Researcher: How does a small helical binder hold a surface where aromatic and aliphatic side chains lie among charged ones? It has to cover the greasy parts while giving polar groups partners to replace water. The target is a putative bacterial endonuclease, and the minibinder has 64 residues.

Target: MAGLVPAIYVRQHAIMHGGWVYILASAPNGILYVGVTSDLIRRIYEHRNGLVPGFTKRCGVKLLVYFERYEDIQTAIQREHNIKHWSRTWKVRLILRDNPEWKDLYDTIVQ

Starting binder: QEEGESEEEREKRVASIMNALKNYLVIYKKNGKKPKLLKKMQELLKRLPEEEREKFMRMFRESQ

Modeller: Everything said here about structure and binding comes from computed predictions, not measurements. The start, which has no reliable placement on the target, is our first baseline. Each design modifies the baseline and replaces it only by ranking higher.

Researcher: What do V26D and K34R do?

Modeller: The design ranks lower. The binder's first helix gains an acid and its loop keeps a positive charge, but without a reliable pose, contacts cannot explain the result.

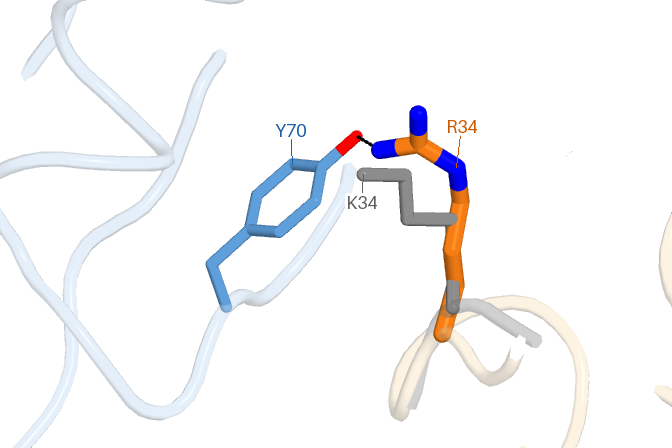
K34R near target Tyr70, with the old binder laid onto the new pose; old side chains are gray, new ones orange and target residues blue. Dashes in these pictures mark polar contacts in a single prediction; the description keeps to bonds found in a majority of the models.

Researcher: And S16I with K34N?

Modeller: Computed binding goes down. A hydroxyl on the binder's first helix gives way to a branched hydrocarbon, and the loop loses a charge. Placement stays uncertain.

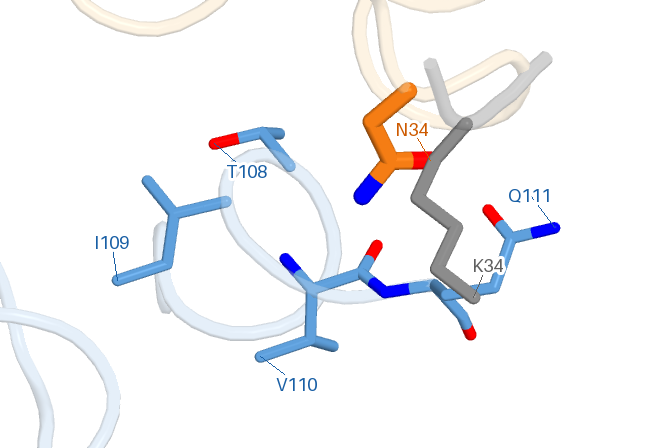
K34N beside target Thr108, Ile109, Val110 and Gln111.

Researcher: What about V26S with L37V?

Modeller: This is a poorer predicted binder. Both substitutions trim hydrophobic surface, in the first helix and loop respectively, though there are no dependable contacts to compare.

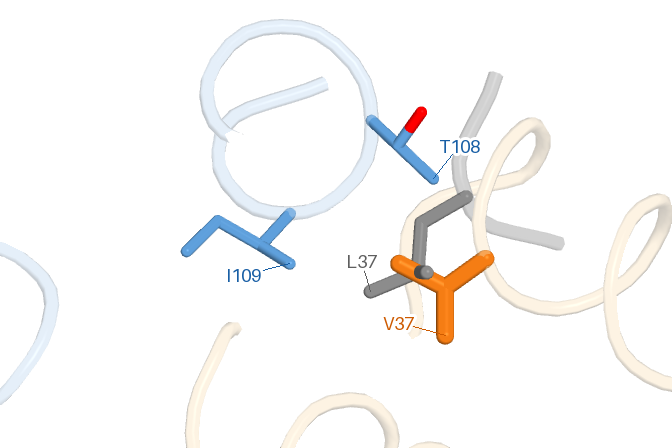
L37V with target Thr108 and Ile109.

Researcher: I27L with K40V?

Modeller: The pair is expected to reduce affinity. One moves a side-chain branch in the first helix, and the other removes an amine from the second. The binding mode remains unresolved.

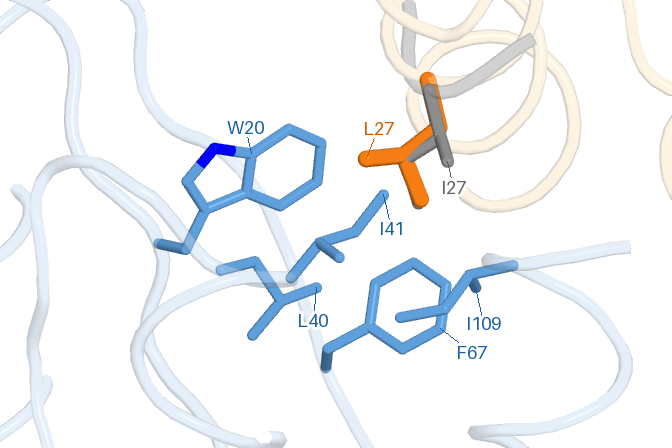
I27L among target Trp20, Leu40, Ile41, Phe67 and Ile109.

Researcher: How do V26K and P35Y fare?

Modeller: They rank below the start. The first helix gains a charge and the loop trades rigid proline for an aromatic residue, again without a trustworthy pose.

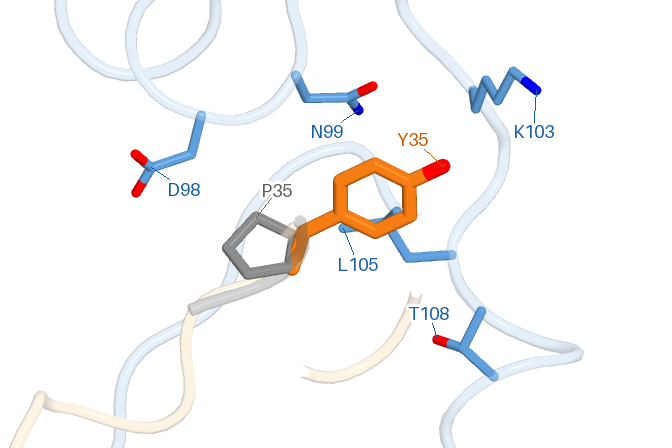
P35Y near target Asp98, Asn99, Lys103, Leu105 and Thr108, with the old binder overlaid on the new pose.

Researcher: What does A20M do?

Modeller: Computed binding goes up, and this becomes the baseline. The binder now has a definite pose, with Met20 in its first helix resting against target Asp98. The longer, flexible side chain plausibly reaches surface that alanine cannot.

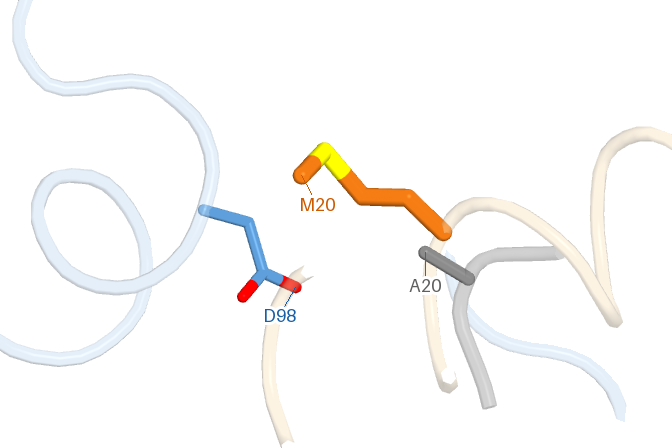
A20M beside target Asp98.

Researcher: And V26A with L37I?

Modeller: That design ranks lower. In the baseline, binder Val26 lies against target Trp20 and Arg69, while binder Leu37 touches target Ile109 and shares a backbone hydrogen bond with Gln111. The pose now becomes uncertain, perhaps because the reshaped side chains fit less well.

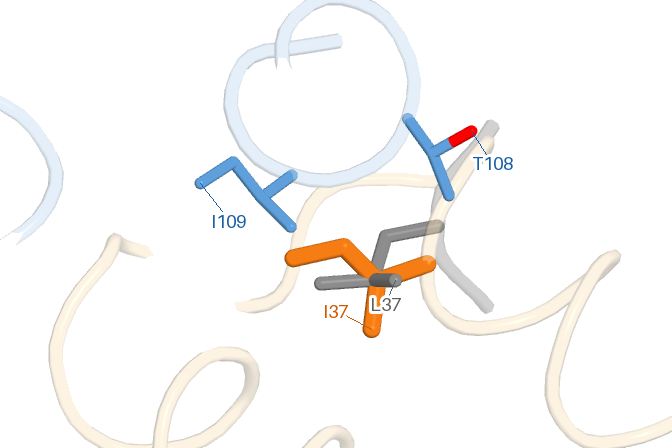
L37I with target Thr108 and Ile109.

Researcher: S16K together with N23Y?

Modeller: Computed binding drops sharply. Binder Ser16 hydrogen-bonds to target Asp98 in the baseline, and binder Asn23 meets target Trp20 and Phe67. With both enlarged, no reliable pose remains. Crowding is possible, but neither substitution is isolated.

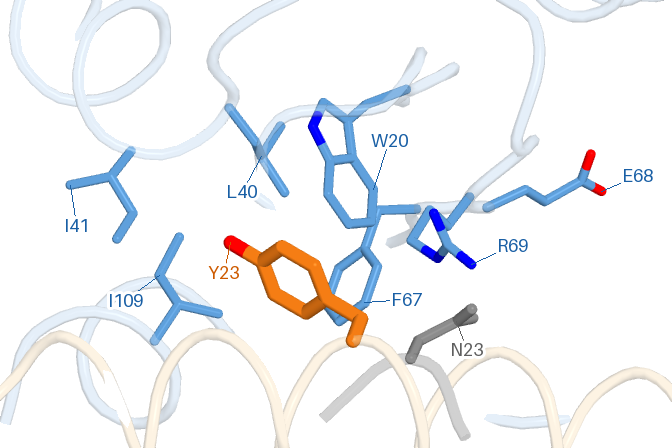
N23Y amid target residues including Trp20, Phe67, Glu68 and Arg69.

Researcher: What about K34Y alone?

Modeller: It is expected to reduce affinity. Lys34 in the binder's loop leans on target Gln111, whereas tyrosine leaves the placement in doubt. A rigid ring may suit this loop less well.

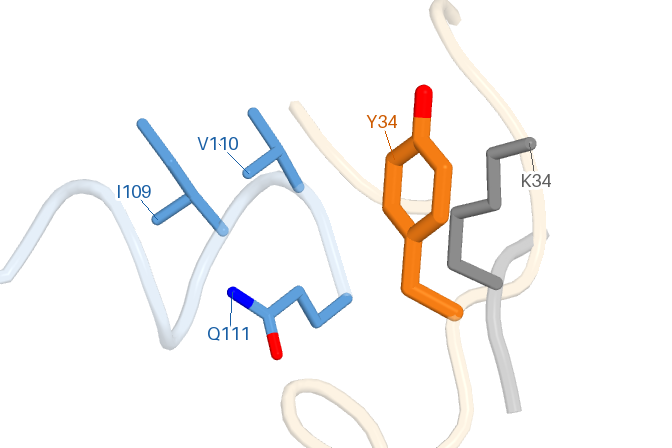
K34Y near target Ile109, Val110 and Gln111.

Researcher: And M20N with P35R?

Modeller: The result is a far poorer predicted binder, with no settled pose. In the baseline, binder Pro35 only grazes target Gln111, while binder Met20 sits against target Asp98. Losing methionine is the likelier cause, given its earlier effect, though arginine may contribute.

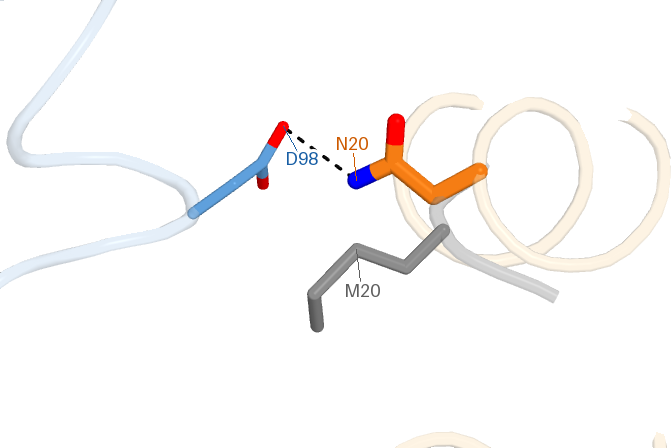
M20N beside target Asp98.

Researcher: How do K30E and N31R fare?

Modeller: They rank higher, and both enter the baseline. In the first helix, binder Lys30 only brushes target His17 and Asp39; its replacement, Glu30, brushes target Arg69, a plausible charge match. Binder Arg31 keeps asparagine's contact with target Ile41. Elsewhere, binder Asn23 gains a hydrogen bond to the target's Phe67 backbone but leaves target Trp20, so the benefit may be partly indirect.

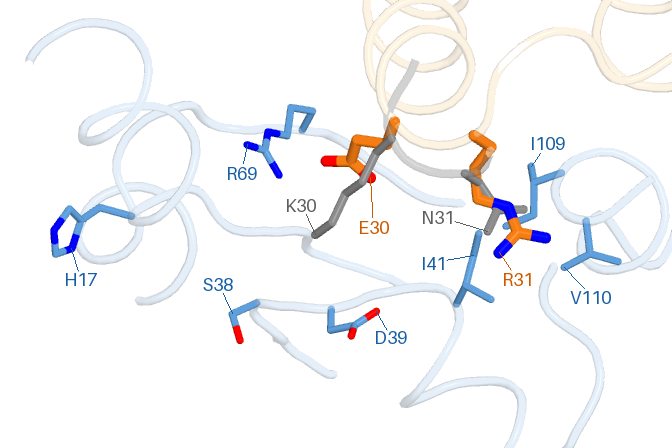
N31R and K30E with target residues including His17, Asp39, Ile41 and Arg69.

Researcher: Y24R with K34Y?

Modeller: Computed binding goes down. Binder Tyr34 reaches target Ile109 and Val110 as well as Gln111. However, binder Tyr24 covers target Phe67 and Ile109, and arginine keeps only Phe67. Binder Lys40 also loses target Thr108. Extra loop contact apparently does not compensate.

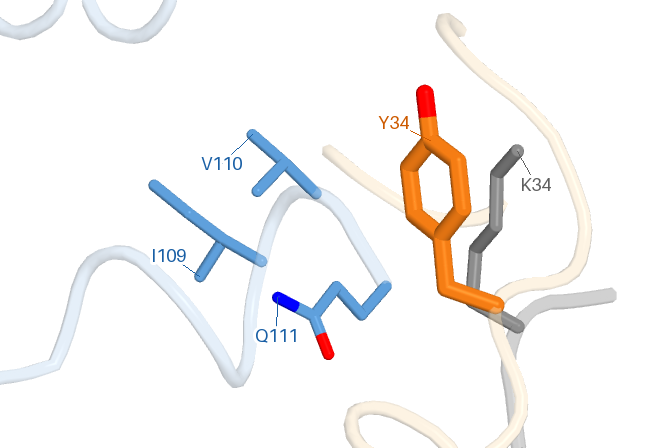
K34Y alongside target Ile109, Val110 and Gln111.

Researcher: What about M20N with L37Y?

Modeller: It ranks far lower and cannot be placed reliably. The baseline has binder Met20 against target Asp98 and a backbone hydrogen bond between binder Leu37 and target Thr108. Both designs containing M20N fall steeply, which suggests methionine matters, although each carries another substitution.

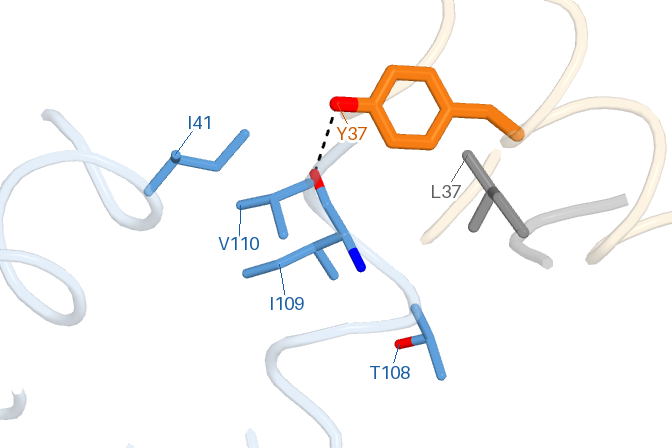
L37Y near target Ile41, Thr108, Ile109 and Val110.

Researcher: And K12A with L38N?

Modeller: These are expected to enhance affinity greatly, and both carry forward. Neither old side chain touches the target consistently. Now binder Ala12, in the first helix, sits against target Arg97, and Asn38 in the binder's loop hydrogen-bonds to the target's Thr108 backbone. The pose shifts, bringing binder Ile17 onto target Asp98 and binder Met20 onto target Tyr66 and Phe67, while some contacts, including binder Lys34 with target Gln111, disappear. Removing a positive charge near arginine and adding an amide near exposed backbone could both help.

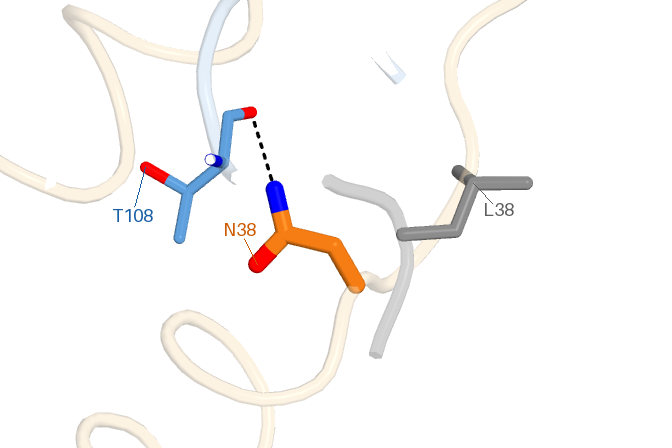
L38N beside target Thr108.

Researcher: What do N38L and K40L do?

Modeller: Computed binding falls steeply. Binder Leu38 loses the hydrogen bond to target Thr108. Binder Lys40, in the second helix, hydrogen-bonds to target Asn99 and the Asp98 backbone while lying along Leu105 and Thr108; leucine keeps only the Thr108 contact. The pose shifts, and the recently gained contacts of binder Ile17 and Met20 vanish although Ala12 remains. One or both polar side chains probably hold the binder in position.

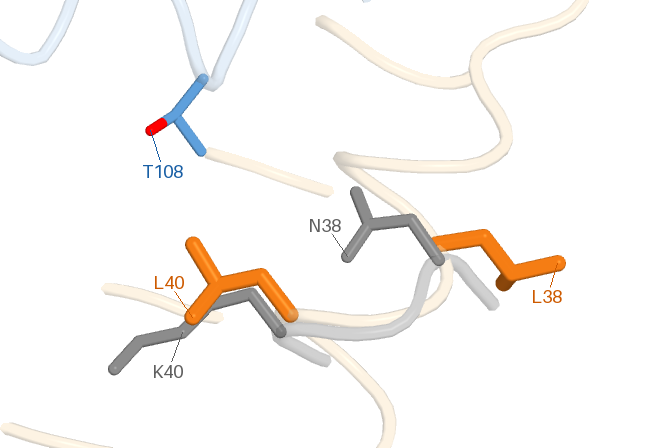
K40L and N38L near target Thr108, with the old binder overlaid on the new pose.

Researcher: What about E43K alone?

Modeller: It makes a poorer predicted binder. Glu43 in the binder's second helix forms a salt bridge with target Lys103. Lysine pairs with target Glu101 instead but sits close to Lys103, so repulsion may outweigh the new bridge.

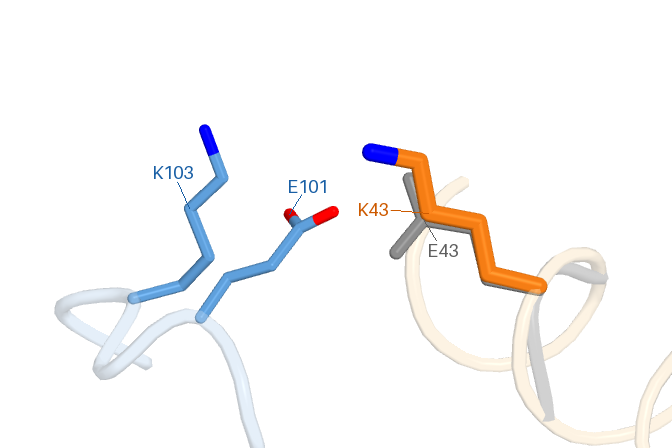
E43K with target Glu101 and Lys103.

Researcher: And N23Y with E43D?

Modeller: The ranking is essentially unchanged, so the baseline stays. Binder Tyr23 lies against target Trp20, Phe67, Glu68 and Arg69, without asparagine's hydrogen bonds to the Phe67 and Arg69 backbone. The shorter binder Asp43 loses the bridge to target Lys103. Added packing may offset these losses, or those bonds may contribute little.

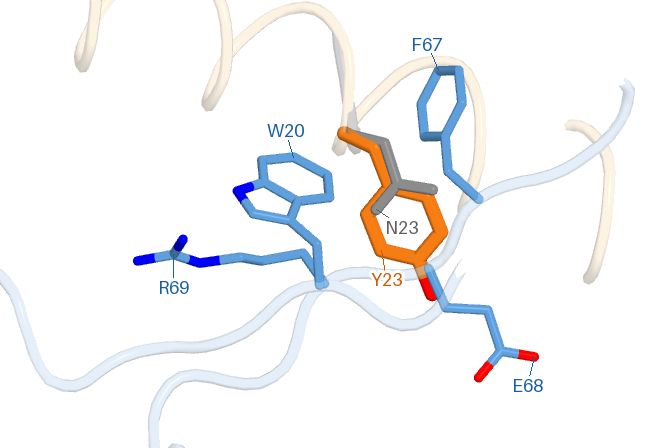
N23Y beside target Trp20, Phe67, Glu68 and Arg69.

Researcher: Which design ranks highest overall?

Modeller: The one combining K12A, A20M, K30E, N31R and L38N. It is a far better predicted binder than the start, and its interface is modelled with confidence.

Final binder: QEEGESEEEREARVASIMNMLKNYLVIYKERGKKPKLNKKMQELLKRLPEEEREKFMRMFRESQ

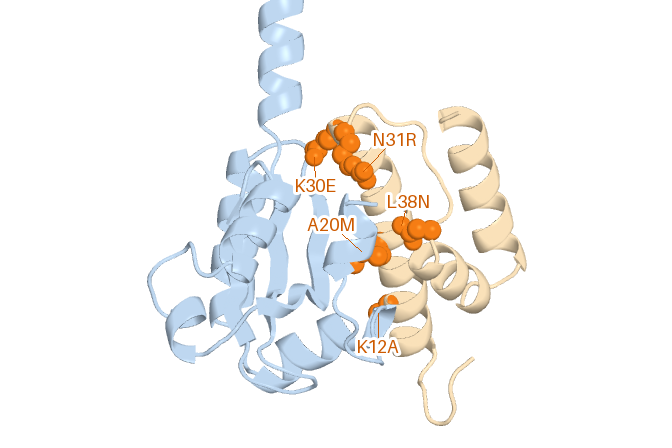
The whole final complex, with the target pale blue, the binder pale orange and side chains that differ from the start as orange spheres.

Researcher: What does this target want from a binder?

Modeller: The predictions favor a first helix that covers the target's hydrophobic patch of Trp20, Tyr66, Phe67 and Ile109 with nonpolar and aromatic side chains: binder Met20, Tyr24, Val26 and Ile27. Methionine has the clearest support, because its substitution is isolated. Small binder residues, Ala12 and Ser16, fit beside target Arg97.

Around that patch, they favor matched polar groups. Binder Glu30 and Glu43 pair with target Arg69 and Lys103 respectively, while binder Arg31, Asn38 and Lys40 hydrogen-bond to target backbone. Binder Asn23 does too, though tyrosine appears tolerable there in some settings.

They disfavor lysine at binder position 43 and tyrosine at 34. On the less direct evidence of paired substitutions, they also disfavor a short polar side chain at binder position 20 and leucines replacing the hydrogen bond donors at 38 and 40.